The binder covers a surface of the Xanthomonas serine/threonine-protein kinase PknD made mostly of loops and short stretches of helix, where exposed hydrophobic side chains lie among charged ones. The binder is an 86-residue minibinder built from strands and helices. All structures and binding effects described here come from computation, not from measurement.

Target sequence: MFPDRYQILGHKLDGGMGSVHLCYDQTLERKVAIKVIHNPKNERRIIDEVDALLKLRSKHVVQVYDIIRVGKGKGIVQEYVEGSDLWDTPDCTLSSGELCKQLWQIASGIEDIHKAGVIHRDIKPNNIKNDLEGVIKIFDFGLARDEGMSASTMGFVGTFGFAAPELFDDNPKFTTAVDVYGFGATAFHLIAGSLPKHMQKPTRPVDLPANSLDEFKCGLPDSALRVIESCLAVEVNARPTMTQVRETLAKDLLRNRHRALLVHKGEASYLHNERRAVRANWDGVGSITIRYDGLVFFAGEVEGDVYINYAPAVKGQELPGSCVIALGAPTRGSTRMFLTFDVSHPEVIV

Starting binder: MKVKVKFLENNELEKTVEVDVDAKDMDDLLMKASKAAKDIMEKEGVDVSKYDVLLLIEDDEENGKYPVYLDTDTFLALVDKAKEKQ

Predicted complex (target, then binder):
């Protein structure tokens, strides 16, 4: 019996064998999904996992709101997301920018799950929705998982190619790298409209040929394509973290929006899209021109004795996001001209 | 149909049992394999309620295999459904 706060809205959500109910939260006046767990023999484990899920705050992850009592069992109260999952939307009407933003949102959500100490274990298009406002929501993970969705006819038919290779082994181990693989397969599906043929079979995946995504001409930058392909590496340690994936995807979305600050004795010089070059000069000793190309800041012209973080500056060198520039050879000691260089942290706007 | 039922604690394999069940579809397979595996583990005195489960399902007609992950609650729910069908 559901508490009076939650009114059942007429039918179960689709999910096969699951006990997931669409409900109305009469106190907060919103729809919620409630998953009922009737006989949890390991209540301590359930409490610990739900505590992690209750603390998870992400724009791109279905929120767990509460645990309630339902008869003899427990109910997990979670965000209800209207909209369609990504399995049926690979028809690529998205611009390259919209596709990149979609992938960035997915990566951001998975990163948030991992930072909370949780492994999703079933990242695939079926577990990702676009809500009615176009915001990505990742769902069906941990104890909030719909029992029927992961094992049901719809879930099983759509799961070939999303399981990481190590799960096929005699001694499998779950790490966050299984979710990175699931992201890579999801991204490939969204870009190509299908998975590679060998991944469409119930067999252990193999490494992709280099640059496999280039043929689809989706408009994503090379760095995004390469990081997605690295997510599909058979070798676990060759896969990136979701942080690395999200940061790589963000670079293109933040094109022309970076700002940097060069400071000498309290005097600031700014680099950004409207001022793409700044020169620092000590006559007869050294000079550097720092340039911004819309993605990175780099050493354009370097003359004389110029150092970046203890090393001689090299023309074309990308500058670290925070560094010290010195004009003058190290033998000059404290009489050198020192400047600090710092890049501002722009944010992706969804 | 052969299924290796792998019991995991803290994301690492603790025990594998093999079952061979006659199933008409995937839902039936999951229910029967889960129940058969639980019965084996209980005969060995092991409480399965603390494990997640990874089923490695062999598909003889496709000459392949595929992993299916079930959390503890899903696994136990499938066992209960298998008992109701008997």
């Amino acid at each position: 019996m559901f508490p009076d706060r939650y009114q059942i809205l007429g039918h179960k959500l689709d999910g096969g064998m699951g006990s997931v109910h669409l409900c109305y939260d009469q106190t907060l006046e919103r729809k919620v999904a409630i998953k009922v767990i009737h006989n949890p023999k390991n209540e301590r484990r359930i409490i610990d996992e739900v505590d992690a899920l209750l603390k998870l705050r992400s724009k791109h992850v279905v929120q767990v709101y509460d645990i309630i009592r339902v008869g003899k069992g427990k109910g997990i109260v979670q965000e209800y997301v209207e909209g369609s999952d990504l399995w049926d939307t690979p028809d690529c009407t998205l611009s390259s920018g919209e596709l990149c933003k979609q992938l960035w949102q997915i990566a951001s959500g998975i990163e948030d799950i991992h930072k909370a100490g949780v492994i999703h274990r079933d990242i695939k298009p079926n577990n990702i929705k676009n809500d009615l406002e176009g915001v990505i929501k990742i769902f069906d993970f941990g104890l909030a998982r719909d029992e029927g969705m992961s094992a049901s006819t719809m879930g099983f038919v759509g799961t070939f190619g999303f399981a990481a290779p190590e799960l096929f082994d005699d001694n499998p181990k779950f790490t966050t790298a299984v979710d990175v693989y699931g992201f890579g397969a999801t991204a490939f599906h969204l870009i190509a409209g299908s998975l590679p043929k060998h991944m469409q079979k119930p067999t252990r995946p193999v490494d992709l040929p280099a640059n496999s995504l280039d043929e689809f001409k989706c408009g994503l930058p090379d760095s995004a394509l390469r990081v997605i392909e690295s997510c599909l590496a058979v070798e676990v340690n060759a896969r990136p973290t979701m942080t690395q994936v999200r940061e790589t995807l963000a670079k293109d979305l933040l094109r022309n929006r970076h700002r940097a600050l060069l400071v000498h004795k309290g005097e600031a010089s700014y680099l950004h899209n409207e001022r793409r070059a700044v020169r620092a000069n000590w006559d007869g000793v050294g000079s550097i021109t720092i340039r911004y190309d819309g993605l990175v800041f780099f050493a354009g012209e370097v003359e004389g004795d110029v150092y970046i973080n203890y090393a001689p500056a090299v023309k074309g060198q990308e500058l670290p996001g925070s560094c010290v520039i010195a004009l003058g050879a190290p033998t000059r000691g404290s009489t050198r001209m020192f400047l600090t260089f710092d890049v501002s942290h722009p944010e992706v706007i969804v | 149909m052969k299924v290796k039922v792998k019991f995991l604690e803290n994301n690492e394999l603790e025990k594998t049992v093999e079952v061979d069940v006659d199933a008409k579809d995937m839902d039936d397979l999951l229910m029967k394999a889960s129940k058969a595996a639980k019965d084996i583990m209980e005969k060995e005195g092991v409480d399965v309620s603390k494990y997640d489960v990874l089923l490695l399902i062999e598909d003889d007609e496709e000459n392949g295999k595929y992993p299916v992950y079930l959390d503890t609650d899903t696994f136990l729910a499938l066992v209960d459904k298998a008992k109701e069908k008997q």

Each variant is made from the best design so far and compared with it.

Problem: What is the verdict on L54F: a help, a hindrance, or neither for predicted binding?

Solution: A large hindrance. Binder L54, in the third strand, rests against target P172. With phenylalanine, no reliable complex is predicted, perhaps because the ring is too bulky for this spot. Leucine stays.

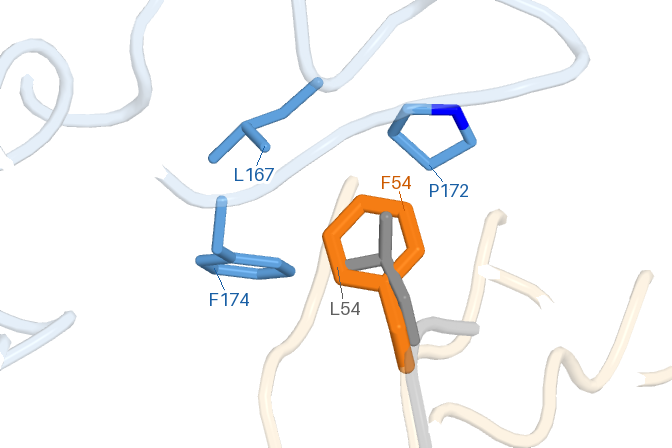
Binder L54F near target L167, P172 and F174, with the old side chain in gray, the new one in orange and target residues in blue. Only one of the repeated predictions is pictured each time, with dashes for its possible hydrogen bonds; only those that persist from model to model count as bonds in the text.

Problem: Were the binder to carry E12L, how would it fare against the target?

Solution: It is predicted to fare far worse. Binder E12, in the second strand, lies along target K173 and forms a salt bridge with it. Leucine keeps the packing but has no charge to offer, which probably explains the loss. Glutamate stays.

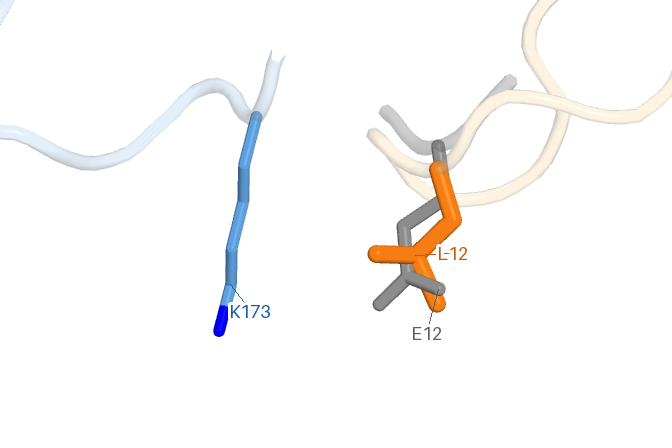
Binder E12L beside target K173.

Problem: What is the predicted effect of Y66L on binding?

Solution: Negative. Binder Y66, in the fourth strand, touches target F160, A163, F168 and P202, whereas leucine reaches only F160. This broad hydrophobic patch seems to need the larger ring, so tyrosine stays.

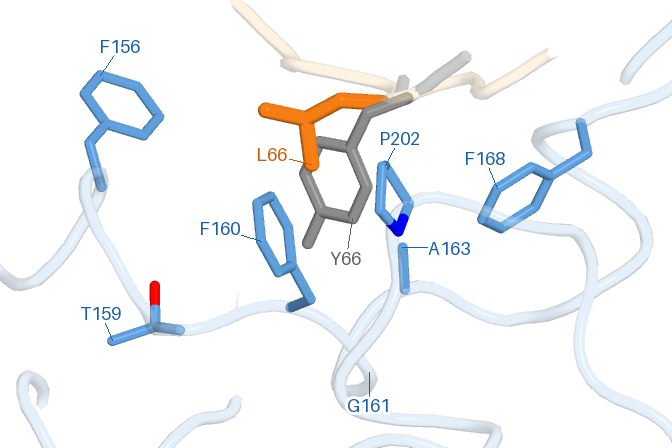
Binder Y66L among target residues including F160, A163, F168 and P202.

Problem: Does E12D impair binding?

Solution: Yes, predicted binding is impaired. Aspartate keeps the salt bridge to target K173 but, being a carbon shorter, no longer packs against it. Together with E12L, this suggests that both charge and length matter, and the substitution is dropped.

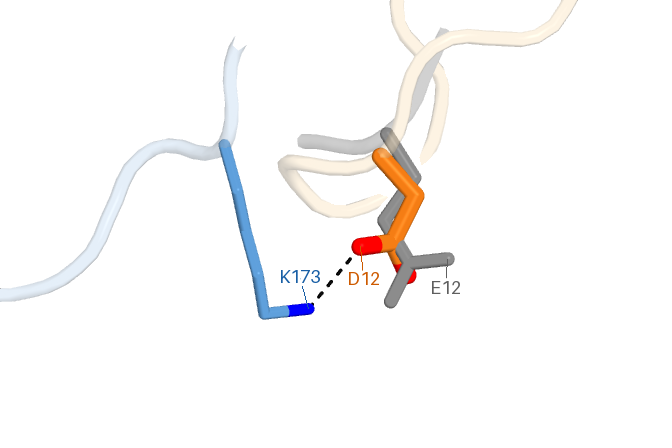
Binder E12D beside target K173.

Problem: Is D52N a help, a hindrance, or neither?

Solution: A hindrance to predicted binding. Binder D52, in the third strand, forms a salt bridge with target R45. Asparagine is similar in shape but offers only a neutral hydrogen bond, so the charge is probably what counts. Aspartate stays.

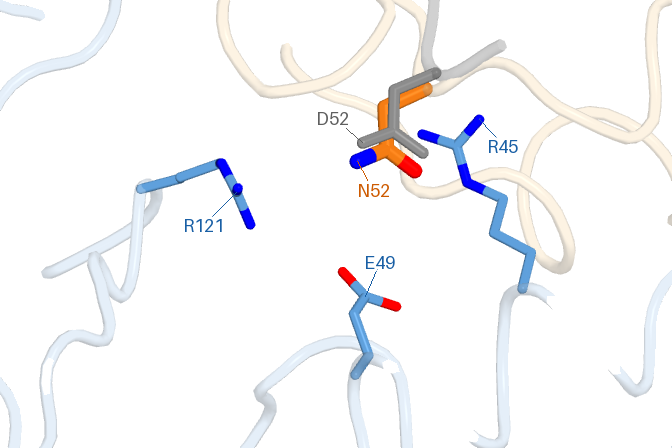
Binder D52N near target R45, E49 and R121.

Problem: How would a binder carrying E12K compare with the best design so far?

Solution: It is expected to bind far worse. The salt-bridge partner of target K173 becomes another positive charge, and the binder finds no dependable placement. Repulsion is a plausible cause, and glutamate again stays.

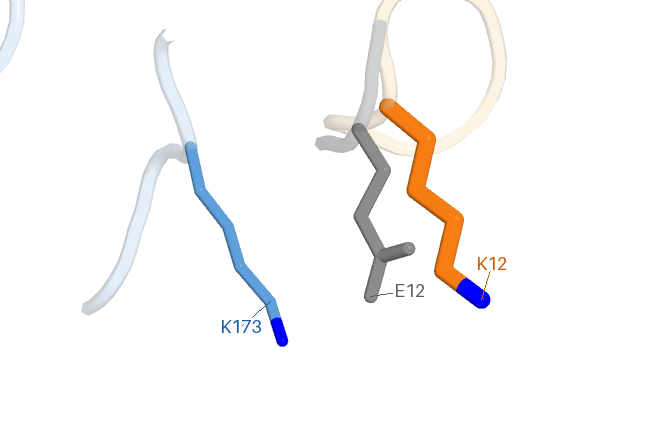
Binder E12K beside target K173.

Problem: How do Y69S and L78Y together affect predicted binding?

Solution: Negatively. Binder Y69, in the fourth strand, lies against target R121 and F174, while serine keeps only F174. In the binder's second helix, L78 has no lasting contact, and tyrosine there reaches target M17. Binder V68 also loses target F156. Removing the ring at 69 may outweigh the gain, but the two effects cannot be separated. Neither substitution is kept.

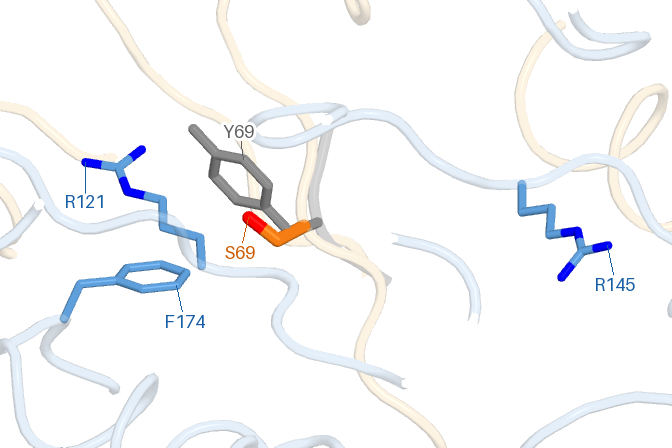
Binder Y69S near target R121, R145 and F174.

Problem: Does D27N weaken binding?

Solution: Yes, according to the prediction. Binder D27, in the first helix, only grazes target A151, S152 and T153, while asparagine forms a hydrogen bond to the backbone of target M149. The contacts do not explain the decline. Aspartate stays.

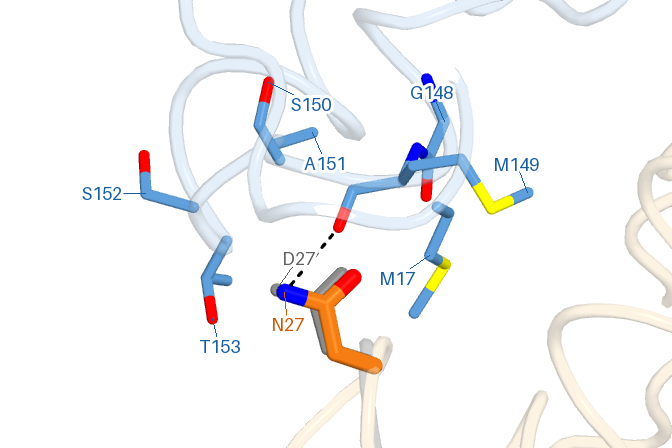
Binder D27N near target M149, A151, S152 and T153.

Problem: What is the verdict on N11G combined with Y69Q?

Solution: A large hindrance to predicted binding. Binder N11, in a loop, hydrogen-bonds to target R121 and meets target F174 through both packing and a backbone hydrogen bond. Binder Y69 leans on the same residues. The variant yields no credible complex, possibly because this shared site loses both side chains, though neither substitution can be blamed alone. Both are dropped.

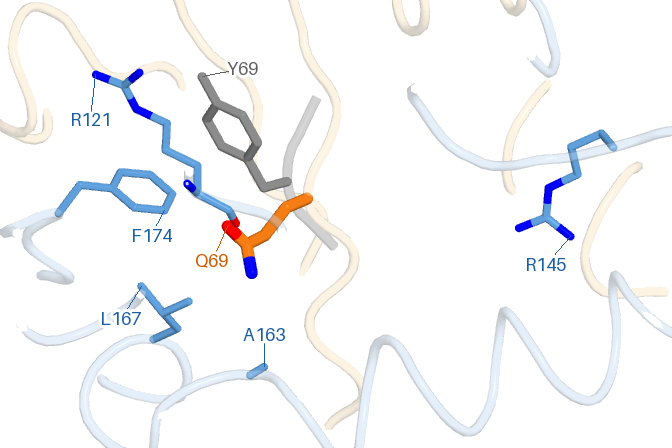
Binder Y69Q among target residues including R121, R145 and F174.

Problem: Were the binder to carry L56H, how would it fare?

Solution: Likely better, by the prediction. Binder L56, in the third strand, only brushes target F168. Histidine packs against that ring and hydrogen-bonds to the backbone of target L167, so a flat side chain with a polar edge seems to suit the site. Elsewhere, binder M26 and D27 gain contacts with target A151, and binder K6 loses a hydrogen bond to the target D169 backbone. L56H is carried forward.

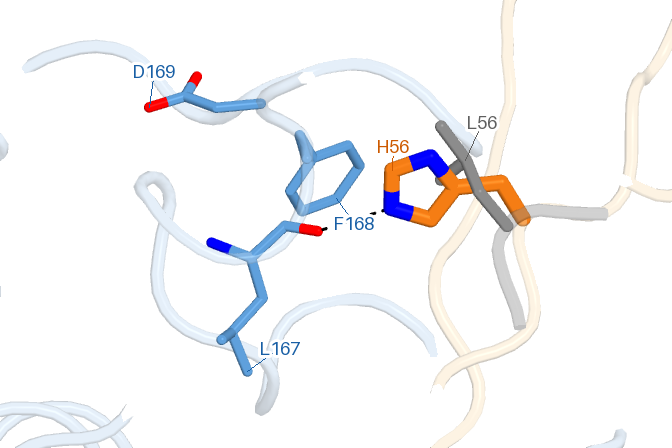
Binder L56H near target L167, F168 and D169.

Problem: With H56 in place, what is the predicted effect of L54F?

Solution: Strongly negative. Binder L54 now touches target L167 and P172, and phenylalanine adds target F174. However, binder K6, D27 and Y66 lose packing against target D170, A151 and F156, respectively. As in the earlier attempt, the ring may be too large to let the rest of the interface settle. Leucine stays.

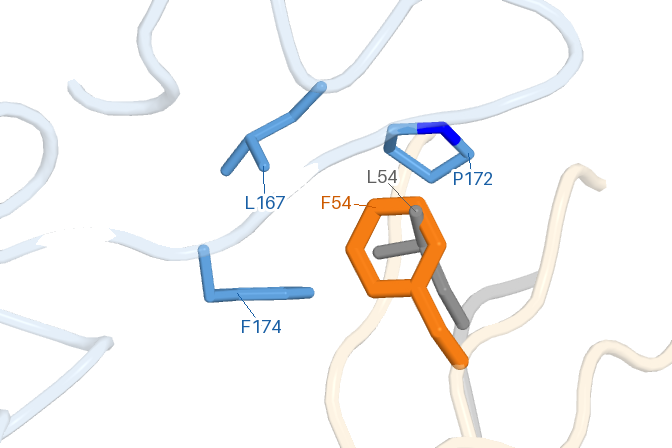
Binder L54F near target L167, P172 and F174.

Problem: Do D52K and E62Q together impair binding?

Solution: Yes, the predicted impairment is severe. Binder D52 pairs with target R45, and binder E62, in a loop, rests on target P202. With both replaced, no trustworthy complex emerges. Lysine facing arginine is a likely cause, consistent with D52N, but E62Q may contribute. Neither is kept.

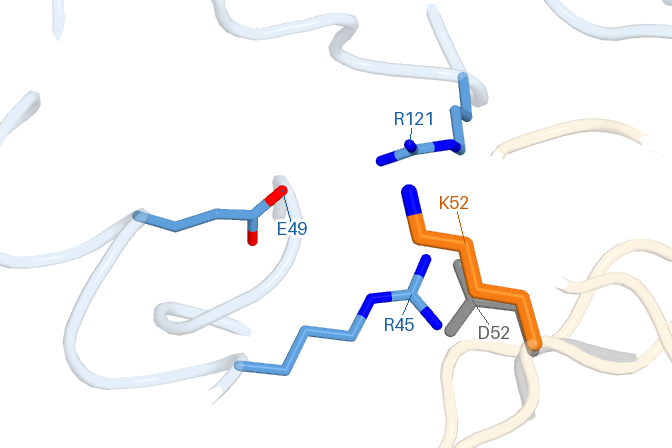
Binder D52K near target R45, E49 and R121, with the variant laid onto the earlier design's pose.

Problem: Does M26Q help, hinder, or do neither?

Solution: Neither, really, as predicted binding is about the same. Binder M26, in the first helix, touches target A151 and F156, and glutamine touches target V157 instead. Binder D73 also loses a salt bridge to target K35. The position appears to tolerate a polar side chain of similar length, but without a gain, methionine stays.

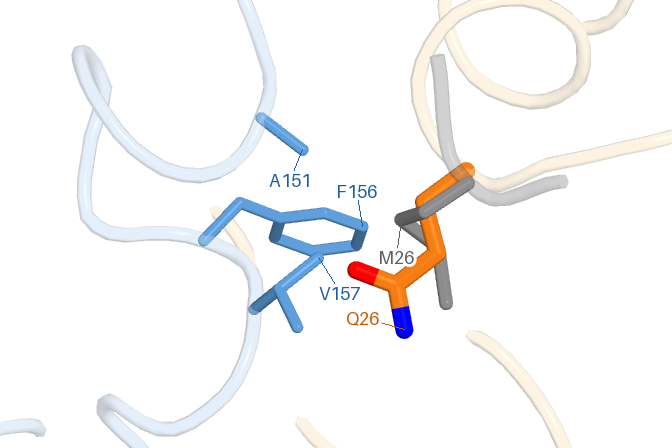
Binder M26Q near target A151, F156 and V157.

Problem: How would the binder fare with N63G?

Solution: It is expected to bind better. Binder position 63, in the fourth strand, makes no persistent target contact as either residue, and binder M26 and D27 lose their contacts with target A151. The contacts therefore offer no explanation, although glycine may ease the backbone's turn out of the preceding loop. N63G is carried forward.

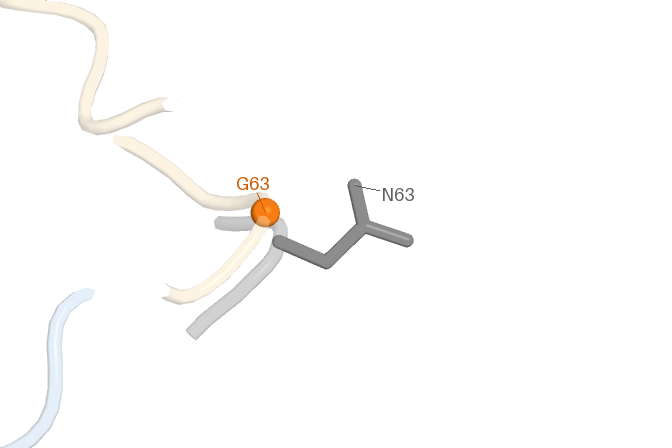
Binder N63G, with no target residue close enough to be drawn.

Problem: What is the joint effect of K65R and L76Y on predicted binding?

Solution: Positive. At binder position 65, in the fourth strand, arginine does what lysine does: it packs against target F168, hydrogen-bonds to the backbones of target F168 and P202, and forms a salt bridge with target D170. In the second helix, binder L76 touches target N39, while tyrosine spreads across target H38, N39 and P40. Binder S49 gains backbone hydrogen bonds to target N39 and N42, and binder T72 switches its hydrogen bond from target R45 to N39. Wider coverage of this loop may explain the gain, but neither substitution is tested alone. Both are carried forward.

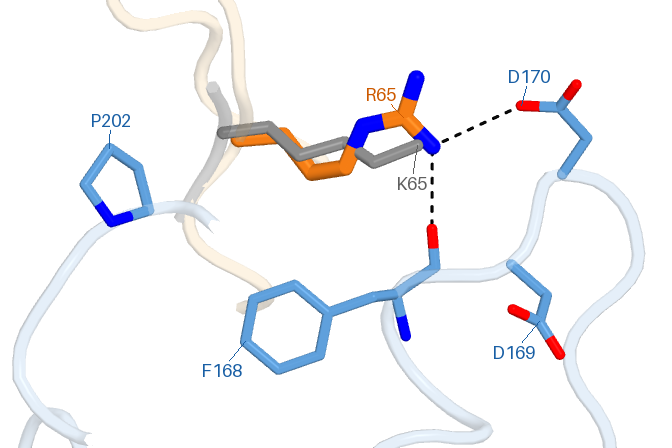
Binder K65R near target F168, D169, D170 and P202.

Problem: Do L13N and K50R together impair binding?

Solution: Yes, predicted binding is weaker. Binder L13, in the second strand, packs against target N171 and P172, and asparagine trades this for a hydrogen bond to N171. Binder position 50, in a loop, keeps its backbone hydrogen bond to target R45 with either residue. The lost hydrophobic packing is a plausible cause, though K50R may share responsibility. Both are dropped.

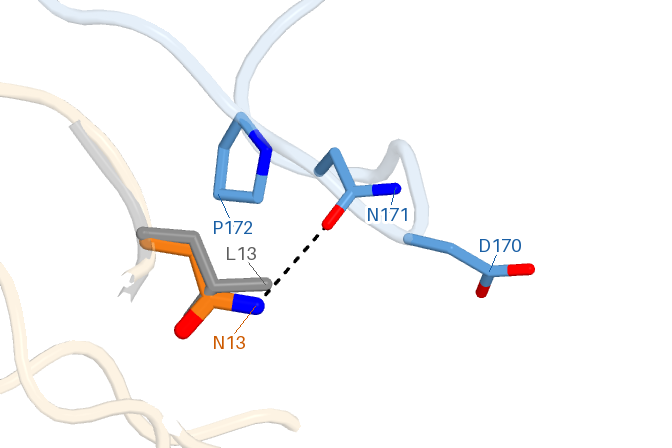
Binder L13N near target D170, N171 and P172.

The best design overall carries L56H, N63G, K65R and L76Y. It is predicted to bind far better than the starting binder, and its interface is modelled with confidence.

Final binder: MKVKVKFLENNELEKTVEVDVDAKDMDDLLMKASKAAKDIMEKEGVDVSKYDVLLHIEDDEEGGRYPVYLDTDTFYALVDKAKEKQ

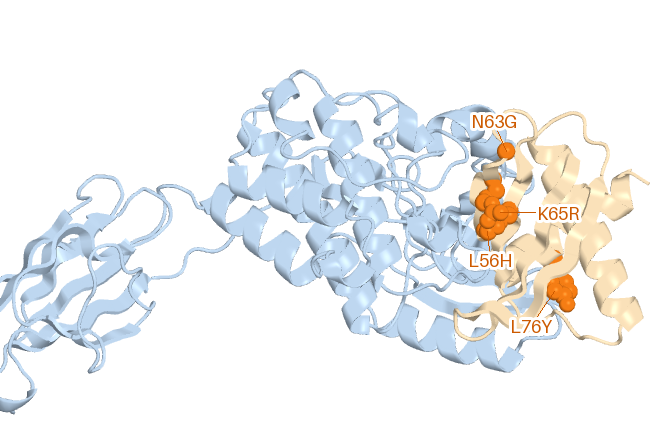
The whole final complex, with the target in pale blue, the binder in pale orange and the side chains that differ from the start as orange spheres.

The predictions favor a binder that grips the target segment from L167 to F174 with closely fitted side chains. On the binder, that means glutamate at 12 for target K173, leucine at 54 for L167 and P172, and histidine at 56 for F168 and the L167 backbone. They also favor binder Y66 against target F160 and P202, a negative charge at binder 52 facing target R45, and retaining binder D27. Glycine is preferred at binder 63, while position 26 accepts methionine or glutamine.

Evidence from paired substitutions is less certain. It supports keeping binder N11 and Y69 against target R121 and F174, keeping binder L13 against target P172, and combining binder R65 near target D170 with binder Y76 over the target's H38 to P40 loop.

The predictions disfavor neutralizing or reversing the charges that face target K173 and R45, shortening binder E12, shrinking binder Y66, and putting phenylalanine at binder 54. An added contact is not enough by itself, since several variants gain one and are still predicted to bind worse.